# Designing a nanobody against an IS110 family transposase

The target is an IS110 family transposase from Enterobacteriaceae, possibly a single domain of it.

Target sequence: MTVYIGIDIARRKFDAAELCDGAYRCKTFENTPAGFTALYNWLKADSIPDIHVCLKATGNYGTALATFLYEKNLKVSVVNPARIKGFAASELTRTKTDKADSRLIARFCKAAQPDPWRPVPAPSENFRL

Starting nanobody, numbered sequentially along the chain: EVQLQASGGGFVQPGGSLRLSCAASGATFGYYLMGWFRQAPGKEREFVSAITSGSIETHYYADSVKGRFTISRDNSKNTVYLQMNSLRAEDTATYYCAWIEVGFYGPQLTYWGQGTQVTVSS

Predicted starting complex, target first:
């Protein structure tokens, strides 16, 4: 059983939506290391073994969170905002009434199964040149 | 708006050692690398060493310094160190600390400190 997490990131906070078996639970966290730990504990509270987290790649506000989740051995995907916008348009028109972008991102995560993301290490070959 | 303060340069004879420090302040959250570049007169700035942020540390070295230089960090002080051993005349350069912002798809923006001089001479 896999739960899908949609994360909508802003500079100071982020909204998380957990989609499991067609039901959501949602919470807002600080975009800080303390908030990352709080998110991780909130995700683990359900004791579900398979977690897939998707983040929208809007600017760089989410790079620290994505890296933190990756380092916790969670499956993390980073998604182009245009793909999420296209997915929203391809759903029935009433999806615009969904009040949380994090829920939309979670639905996209489940439907599209985006490839895992990993932090890009500084390319040692480029630094040597 | 990252501010970088580098120190530890000086004169040393070949075979000697120096330790450089670079303290970062300002907006230092996010995923980034800190490291060192150097520039000798009349040459292009070249990469020396870097270390990743986060809990998994990855250390990068230029081939010319591998085995002689060691990069480390102290996250409680937002500081990186470069231990330079077995120094050679060709290590003579101005050493610049760098803070490298890493986006989702790789490095994006580099902040530079003021240089500190390292001179290796008989």
């Amino acid at each position: 059983m896999t739960v899908y997490i949609g994360i909508d990131i802003a500079r100071r906070k982020f909204d998380a939506a957990e989609l499991c078996d067609g039901a959501y639970r949602c919470k807002t966290f600080e975009n800080t290391p303390a908030g990352f730990t709080a998110l991780y504990n909130w995700l683990k509270a359900d004791s579900i073994p398979d977690i897939h987290v998707c983040l929208k790649a809007t600017g760089n506000y989410g790079t620290a969170l994505a890296t933190f989740l990756y380092e916790k051995n969670l499956k993390v995907s980073v998604v182009n905002p245009a793909r999420i916008k296209g997915f929203a348009a391809s759903e029935l028109t009433r999806t615009k009434t969904d009040k949380a972008d994090s829920r939309l991102i979670a639905r996209f995560c489940k439907a599209a199964q985006p490839d895992p993301w990993r932090p890009v290490p500084a390319p040692s070959e480029n630094f040597r040149l | 708006e990252v501010q970088l303060q580098a120190s530890g340069g000086g004169f040393v004879q070949p075979g000697g050692s120096l330790r450089l420090s670079c303290a970062a302040s300002g907006a230092t959250f996010g995923y980034y690398l800190m490291g060192w570049f150097r520039q000798a007169p009349g040459k292009e700035r070249e990469f020396v060493s870097a270390i990743t942020s986060g809990s998994i540390e990855t250390h990068y070295y230029a081939d010319s310094v591998k085995g002689r230089f060691t990069i480390s960090r102290d996250n409680s002080k937002n500081t990186v160190y470069l231990q330079m051993n077995s120094l050679r005349a060709e290590d003579t350069a101005t050493y610049y600390c760098a803070w490298i912002e890493v986006g989702f798809y790789g490095p994006q923006l580099t902040y530079w400190g003021q240089g500190t001089q390292v001179t290796v001479s008989s």

All structures here are computed, and every change in binding is a prediction rather than a measurement.

## F29Q

The first candidate replaces Phe29 in the binder's CDR1, which has no steady contact with the target. Predicted affinity is higher, and this becomes the best design so far. Gln29 lies against the target's Arg11 and Tyr61, where a flexible polar side chain probably suits the partly charged surroundings. Contacts also shift elsewhere, including the loss of a hydrogen bond from binder Glu101 to target Asn60.

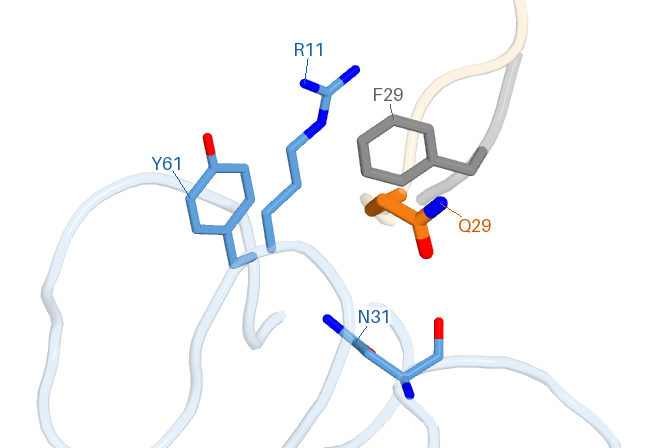
F29Q near target Arg11, Asn31 and Tyr61, with the old binder overlaid on the new pose (old side chain gray, new orange, target blue). Only one of the repeated predictions is pictured each time, with dashes for its possible hydrogen bonds; a bond that most other predictions lack is treated as absent in the text.

## L33W

Leu33, also in CDR1, rests on the target's Pro123 and Phe127. Tryptophan gives higher predicted affinity and is carried forward. It keeps those partners and reaches target Val120, suggesting that a broad ring covers this nonpolar loop more fully.

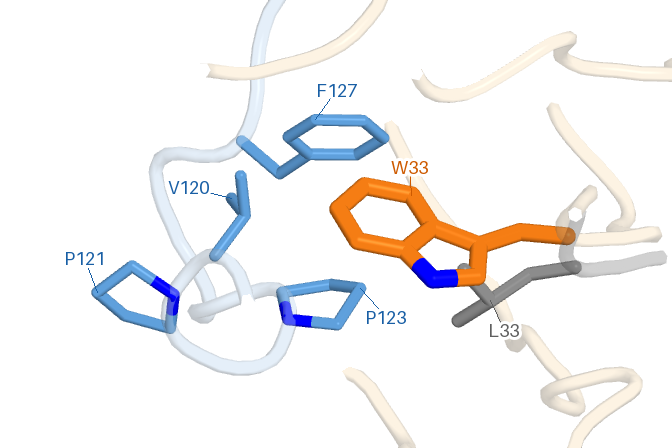
L33W with target Val120, Pro121, Pro123 and Phe127.

## F104N

In CDR3, Phe104 nestles among the target's Ala57, Gly62, Thr63, Val78 and Trp117, and its backbone hydrogen-bonds to Trp117. With asparagine, predicted affinity is much lower, so Phe104 stays. Asn104 adds hydrogen bonds to target Gly59, Asn60 and Thr63, but of the original packing only Val78 remains. Polar bonds apparently cannot make up for a poorly filled, largely nonpolar pocket.

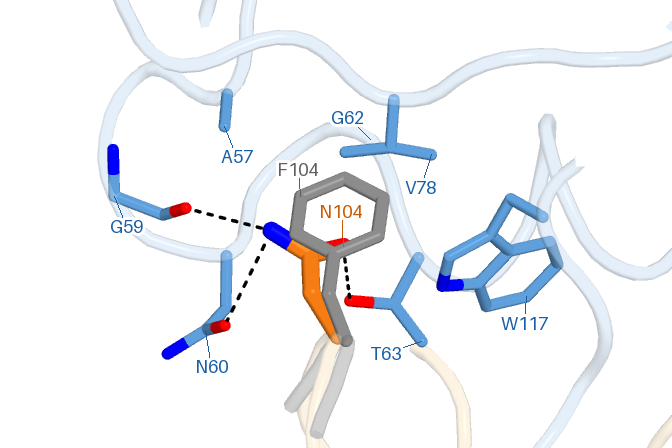
F104N among target Ala57, Gly59, Asn60, Gly62, Thr63, Val78 and Trp117.

## P107I

The binder's Pro107, further along CDR3, touches target Phe127. Predicted affinity is higher with isoleucine, which joins the best design so far. Ile107 still meets Phe127, while binder Tyr105 now contacts target Trp117 and hydrogen-bonds to the backbone of Val78. Removing proline's rigid ring may let the loop settle more closely.

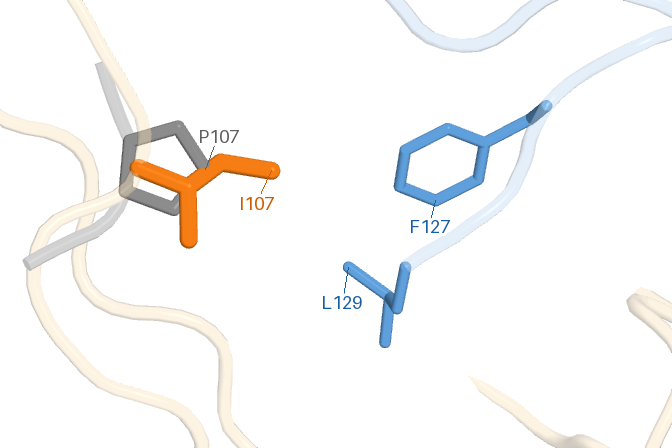
P107I beside target Phe127 and Leu129.

## F104H

Histidine now replaces binder Phe104 in the pocket between target Ala57, Gly62, Thr63, Val78 and Trp117. The candidate has much lower predicted affinity and is set aside. His104 retains most of the packing and hydrogen-bonds to the backbones of target Gly59 and Thr63, but no longer packs against Trp117. As with asparagine, burying a smaller, more polar group seems costly.

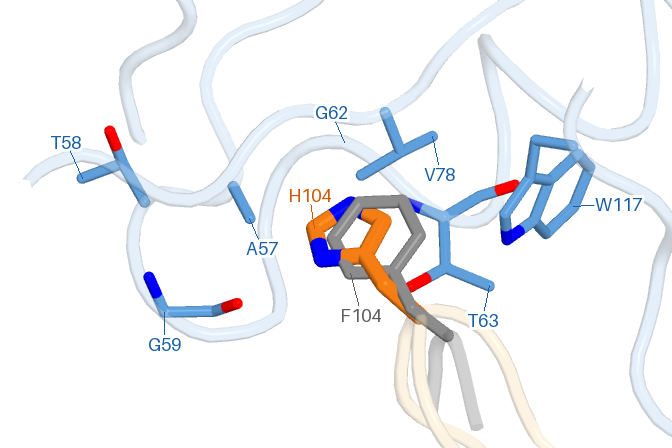
F104H among target Ala57, Thr58, Gly59, Gly62, Thr63, Val78 and Trp117.

## Y31F

Tyr31 of CDR1 lies along a target helix at Thr63 and Thr67, with a backbone hydrogen bond to Thr63. Removing its hydroxyl leaves predicted affinity lower, and tyrosine is retained. Phe31 makes the same contacts, so they do not explain the difference.

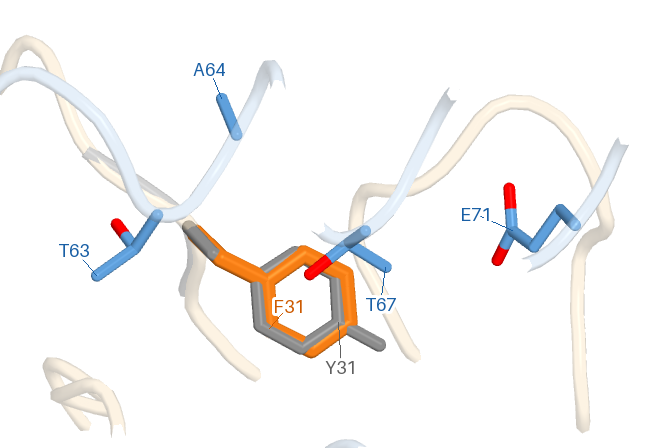
Y31F beside target Thr63, Ala64, Thr67 and Glu71.

## Y31N

The next replacement exchanges binder Tyr31, with its ring against target Thr63 and Thr67, for a small amide. Again predicted affinity is lower, and the change is dropped. Asn31 keeps the Thr63 contacts but trades packing against Thr67 for a hydrogen bond. Lost coverage of the helix may contribute, although phenylalanine shows that a ring alone is insufficient.

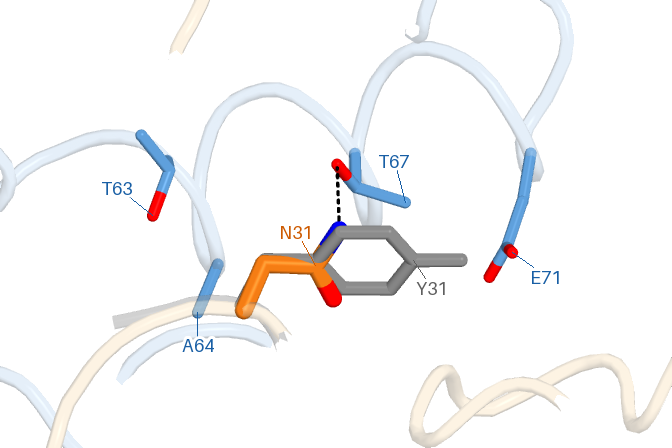
Y31N with target Thr63, Ala64, Thr67 and Glu71.

## G103R

Gly103 in CDR3 only grazes the target's Asn60, Thr63 and Val120. Arginine brings much lower predicted affinity, so glycine remains. Arg103 leans on Asn60, but binder Phe104 and Tyr105 lose their hydrogen bonds to target Trp117 and Val78, and binder Trp33 loses Val120. The large side chain probably displaces the loop, whose shape may depend on glycine.

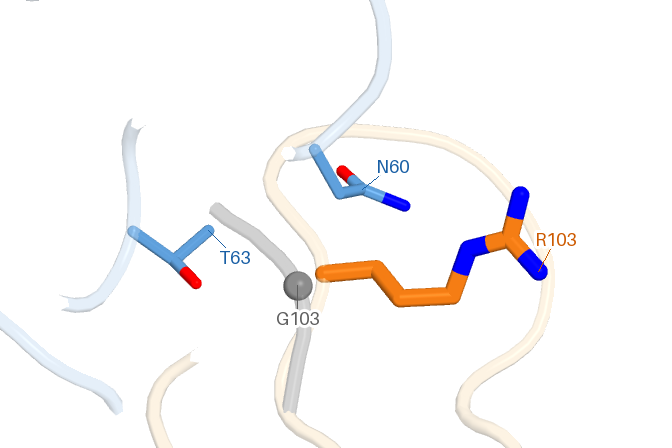
G103R next to target Asn60 and Thr63.

## G30E

Another binder glycine, Gly30 in CDR1, makes only glancing contact with target Asn60, Thr63 and Ala64. Predicted affinity comes out lower for glutamate, which is not kept. Glu30 finds no steady partner, and neighbouring Tyr31 loses its backbone hydrogen bond to target Thr63. A side chain here may hinder the close approach of CDR1 to the helix.

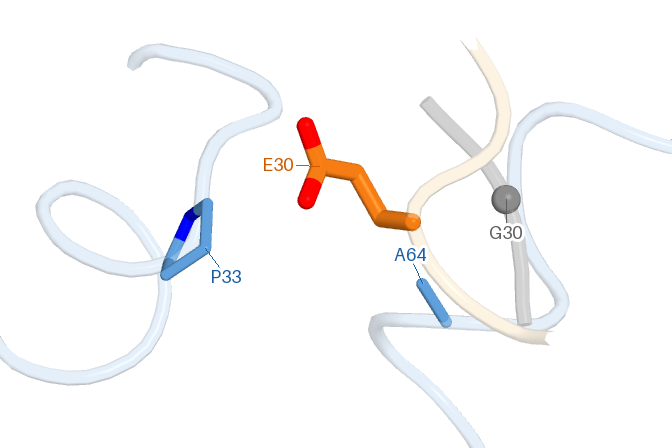
G30E near target Pro33 and Ala64, with the old binder superimposed on the new pose.

## I100T

Ile100 of CDR3 sits against the target's Phe127 and Leu129. The threonine candidate has lower predicted affinity, leaving the best design so far unchanged. Thr100 holds neither contact, and a regained hydrogen bond from binder Glu101 to target Asn60 does not compensate. Threonine is likely too short and polar for this hydrophobic pair.

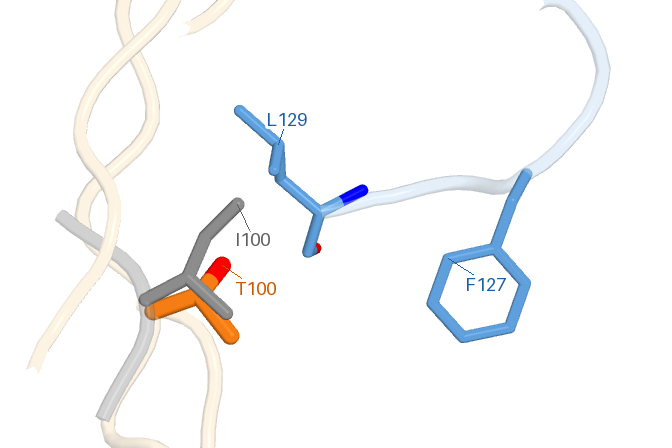
I100T with target Phe127 and Leu129.

## Y31W

Here a larger ring replaces binder Tyr31 against target Thr63 and Thr67. Predicted affinity is lower, and Tyr31 stays. Trp31 preserves both the packing and the backbone hydrogen bond, so the contacts again offer no explanation. Tyrosine's particular combination of size and polarity may suit this surface.

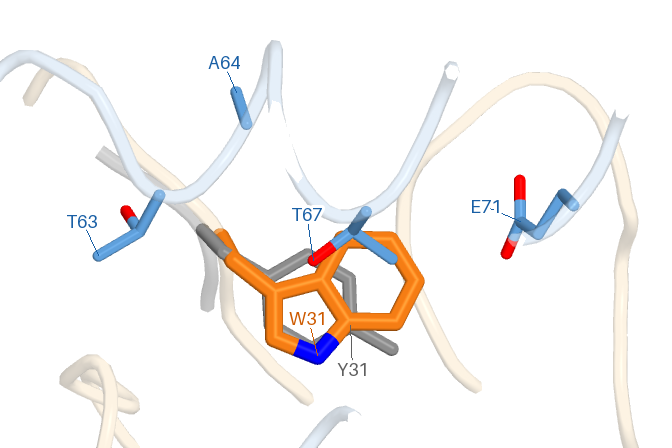
Y31W alongside target Thr63, Ala64, Thr67 and Glu71.

## I56R

In CDR2, Ile56 touches target Glu71 and hydrogen-bonds to it through the binder backbone. Arginine leaves predicted affinity about the same and is not adopted. Arg56 keeps these contacts and adds a hydrogen bond to the backbone of Glu71, without forming a salt bridge. The shared backbone bond may matter more than the side chain.

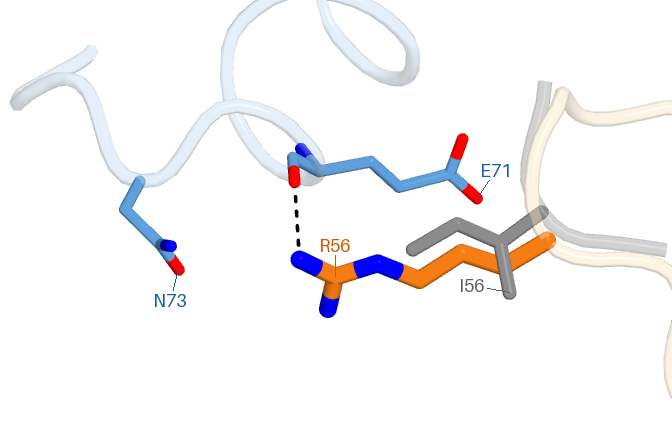
I56R near target Glu71 and Asn73.

## I107T

This candidate puts threonine in place of binder Ile107, which contacts target Phe127. Predicted affinity is essentially unchanged, and isoleucine is kept. Thr107 still reaches Phe127. The earlier gain may therefore reflect the removal of proline, or the branched shape these two residues share, more than hydrophobicity.

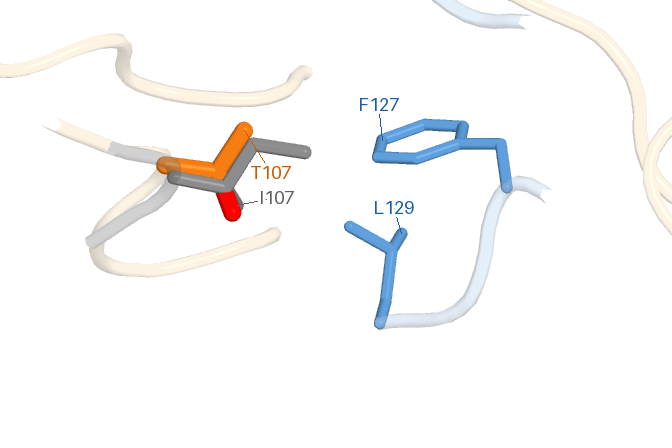
I107T beside target Phe127 and Leu129.

## S55F

Ser55 in CDR2 touches target Phe68 and hydrogen-bonds to Glu71 through both side chain and backbone. With phenylalanine, predicted affinity is higher, making this the best design so far. Phe55 keeps the backbone bond and lies against target Phe68 and Lys72. Packing with an aromatic ring and, presumably, lysine's hydrocarbon stem appears to outweigh the lost hydroxyl bond.

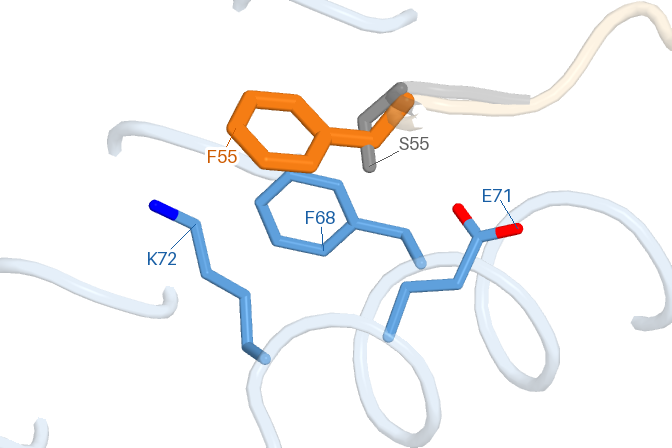
S55F with target Phe68, Glu71 and Lys72.

## V102W

Val102 of CDR3 meets the target's Val120. Predicted affinity is much lower with tryptophan, so valine remains. Trp102 reaches both Val120 and Pro123, but binder Trp33 loses Val120, binder Phe47 loses Phe127, and binder Tyr105 loses its hydrogen bond to Val78. The new ring probably crowds a surface that Trp33 already covers.

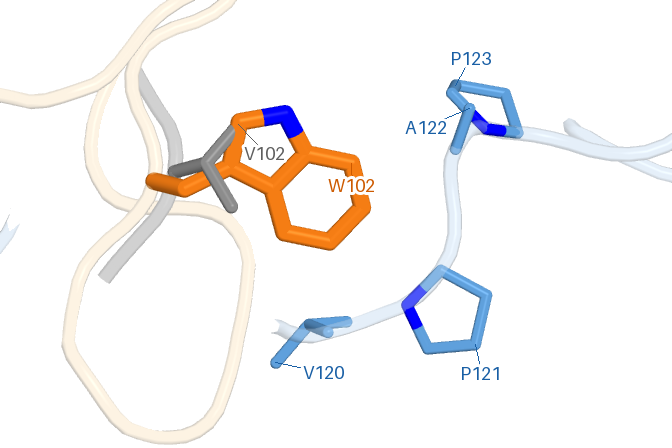
V102W against target Val120, Pro121, Ala122 and Pro123.

## F55K

Lysine replaces binder Phe55, which rests on target Phe68 and Lys72 and has a backbone bond to Glu71. The result is much lower predicted affinity, and Phe55 is retained. Lys55 merely brushes Glu71, the packing disappears, and both it and binder Ile56 lack their former backbone bonds to Glu71. Losing the ring, perhaps together with repulsion from Lys72, seems to loosen CDR2.

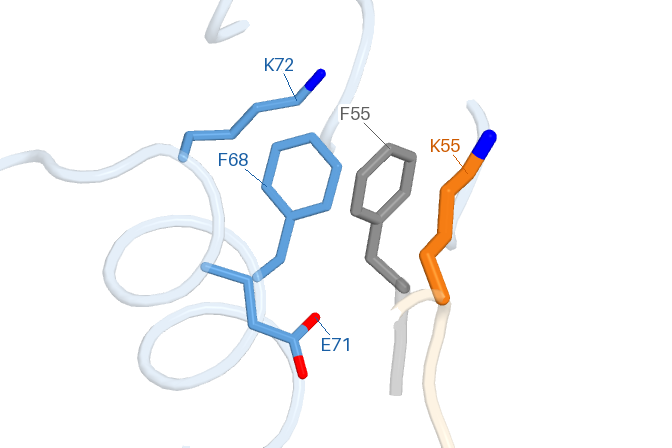
F55K near target Phe68, Glu71 and Lys72.

## W33F

The binder's Trp33 now spans target Val120, Pro121, Pro123 and Phe127. A phenylalanine here has lower predicted affinity and is not carried forward. Phe33 touches only Ala122 and Pro123. Considered alongside leucine, this suggests that the site rewards tryptophan's reach beyond simple hydrophobic or aromatic character.

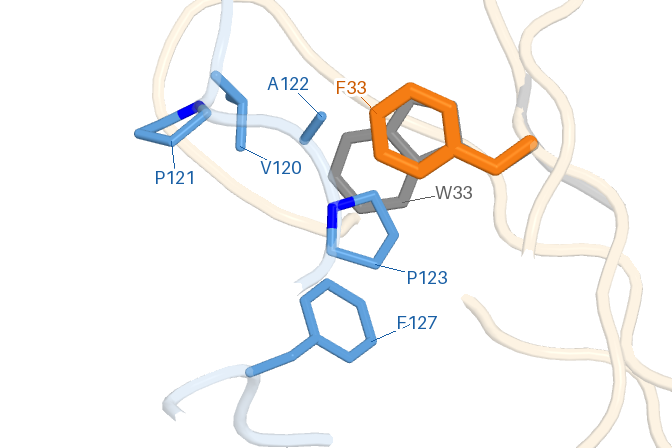
W33F with target Val120, Pro121, Ala122, Pro123 and Phe127.

## The design with F29Q+L33W+S55F+P107I

The best design overall combines these four replacements. Its predicted affinity is much higher than that of the starting nanobody, and its interface is modelled with confidence.

Final sequence: EVQLQASGGGFVQPGGSLRLSCAASGATQGYYWMGWFRQAPGKEREFVSAITSGFIETHYYADSVKGRFTISRDNSKNTVYLQMNSLRAEDTATYYCAWIEVGFYGIQLTYWGQGTQVTVSS

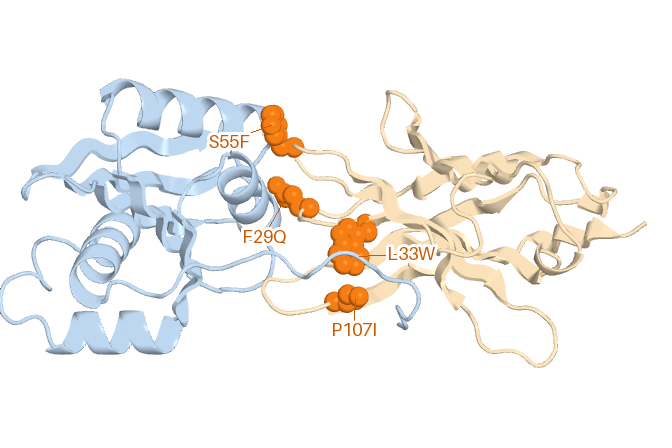
The final complex, with the target pale blue, the binder pale orange and side chains that differ from the start as orange spheres.

## What this target wants from a binder

The predictions favor a nonpolar ring at binder position 104, filling the pocket formed by target Ala57, Gly62, Thr63, Val78 and Trp117. Phenylalanine is strongly preferred there to asparagine or histidine. Next to it, binder Tyr105 engages target Val78 and Trp117.

Along the target's loop from Val120 to Leu129, the models favor broad hydrophobic coverage by binder Trp33 and Ile100, with a compact Val102. Position 107 accepts isoleucine or threonine, and isoleucine is preferred to proline. The binder's framework residues Phe37, Phe47, Tyr60 and Trp112 also contact this loop, and its Glu44 forms a salt bridge with target Arg128, though none of these is varied.

On the target helix from Thr63 to Lys72, the favored binder residues are Tyr31 and Phe55, with the backbones of positions 55 and 56 bonded to Glu71. Position 56 tolerates isoleucine or arginine. Nearby, polar Gln29 suits target Arg11, and in the final model it hydrogen-bonds to the backbones of target Arg11 and Asn31.

The predictions argue against large charged replacements for binder Gly30 and Gly103, bulk at 102, lysine at 55, and trading hydrophobic packing for polar groups at 100 or 104. A new contact is expected to help most when the neighbouring packing and backbone hydrogen bonds survive.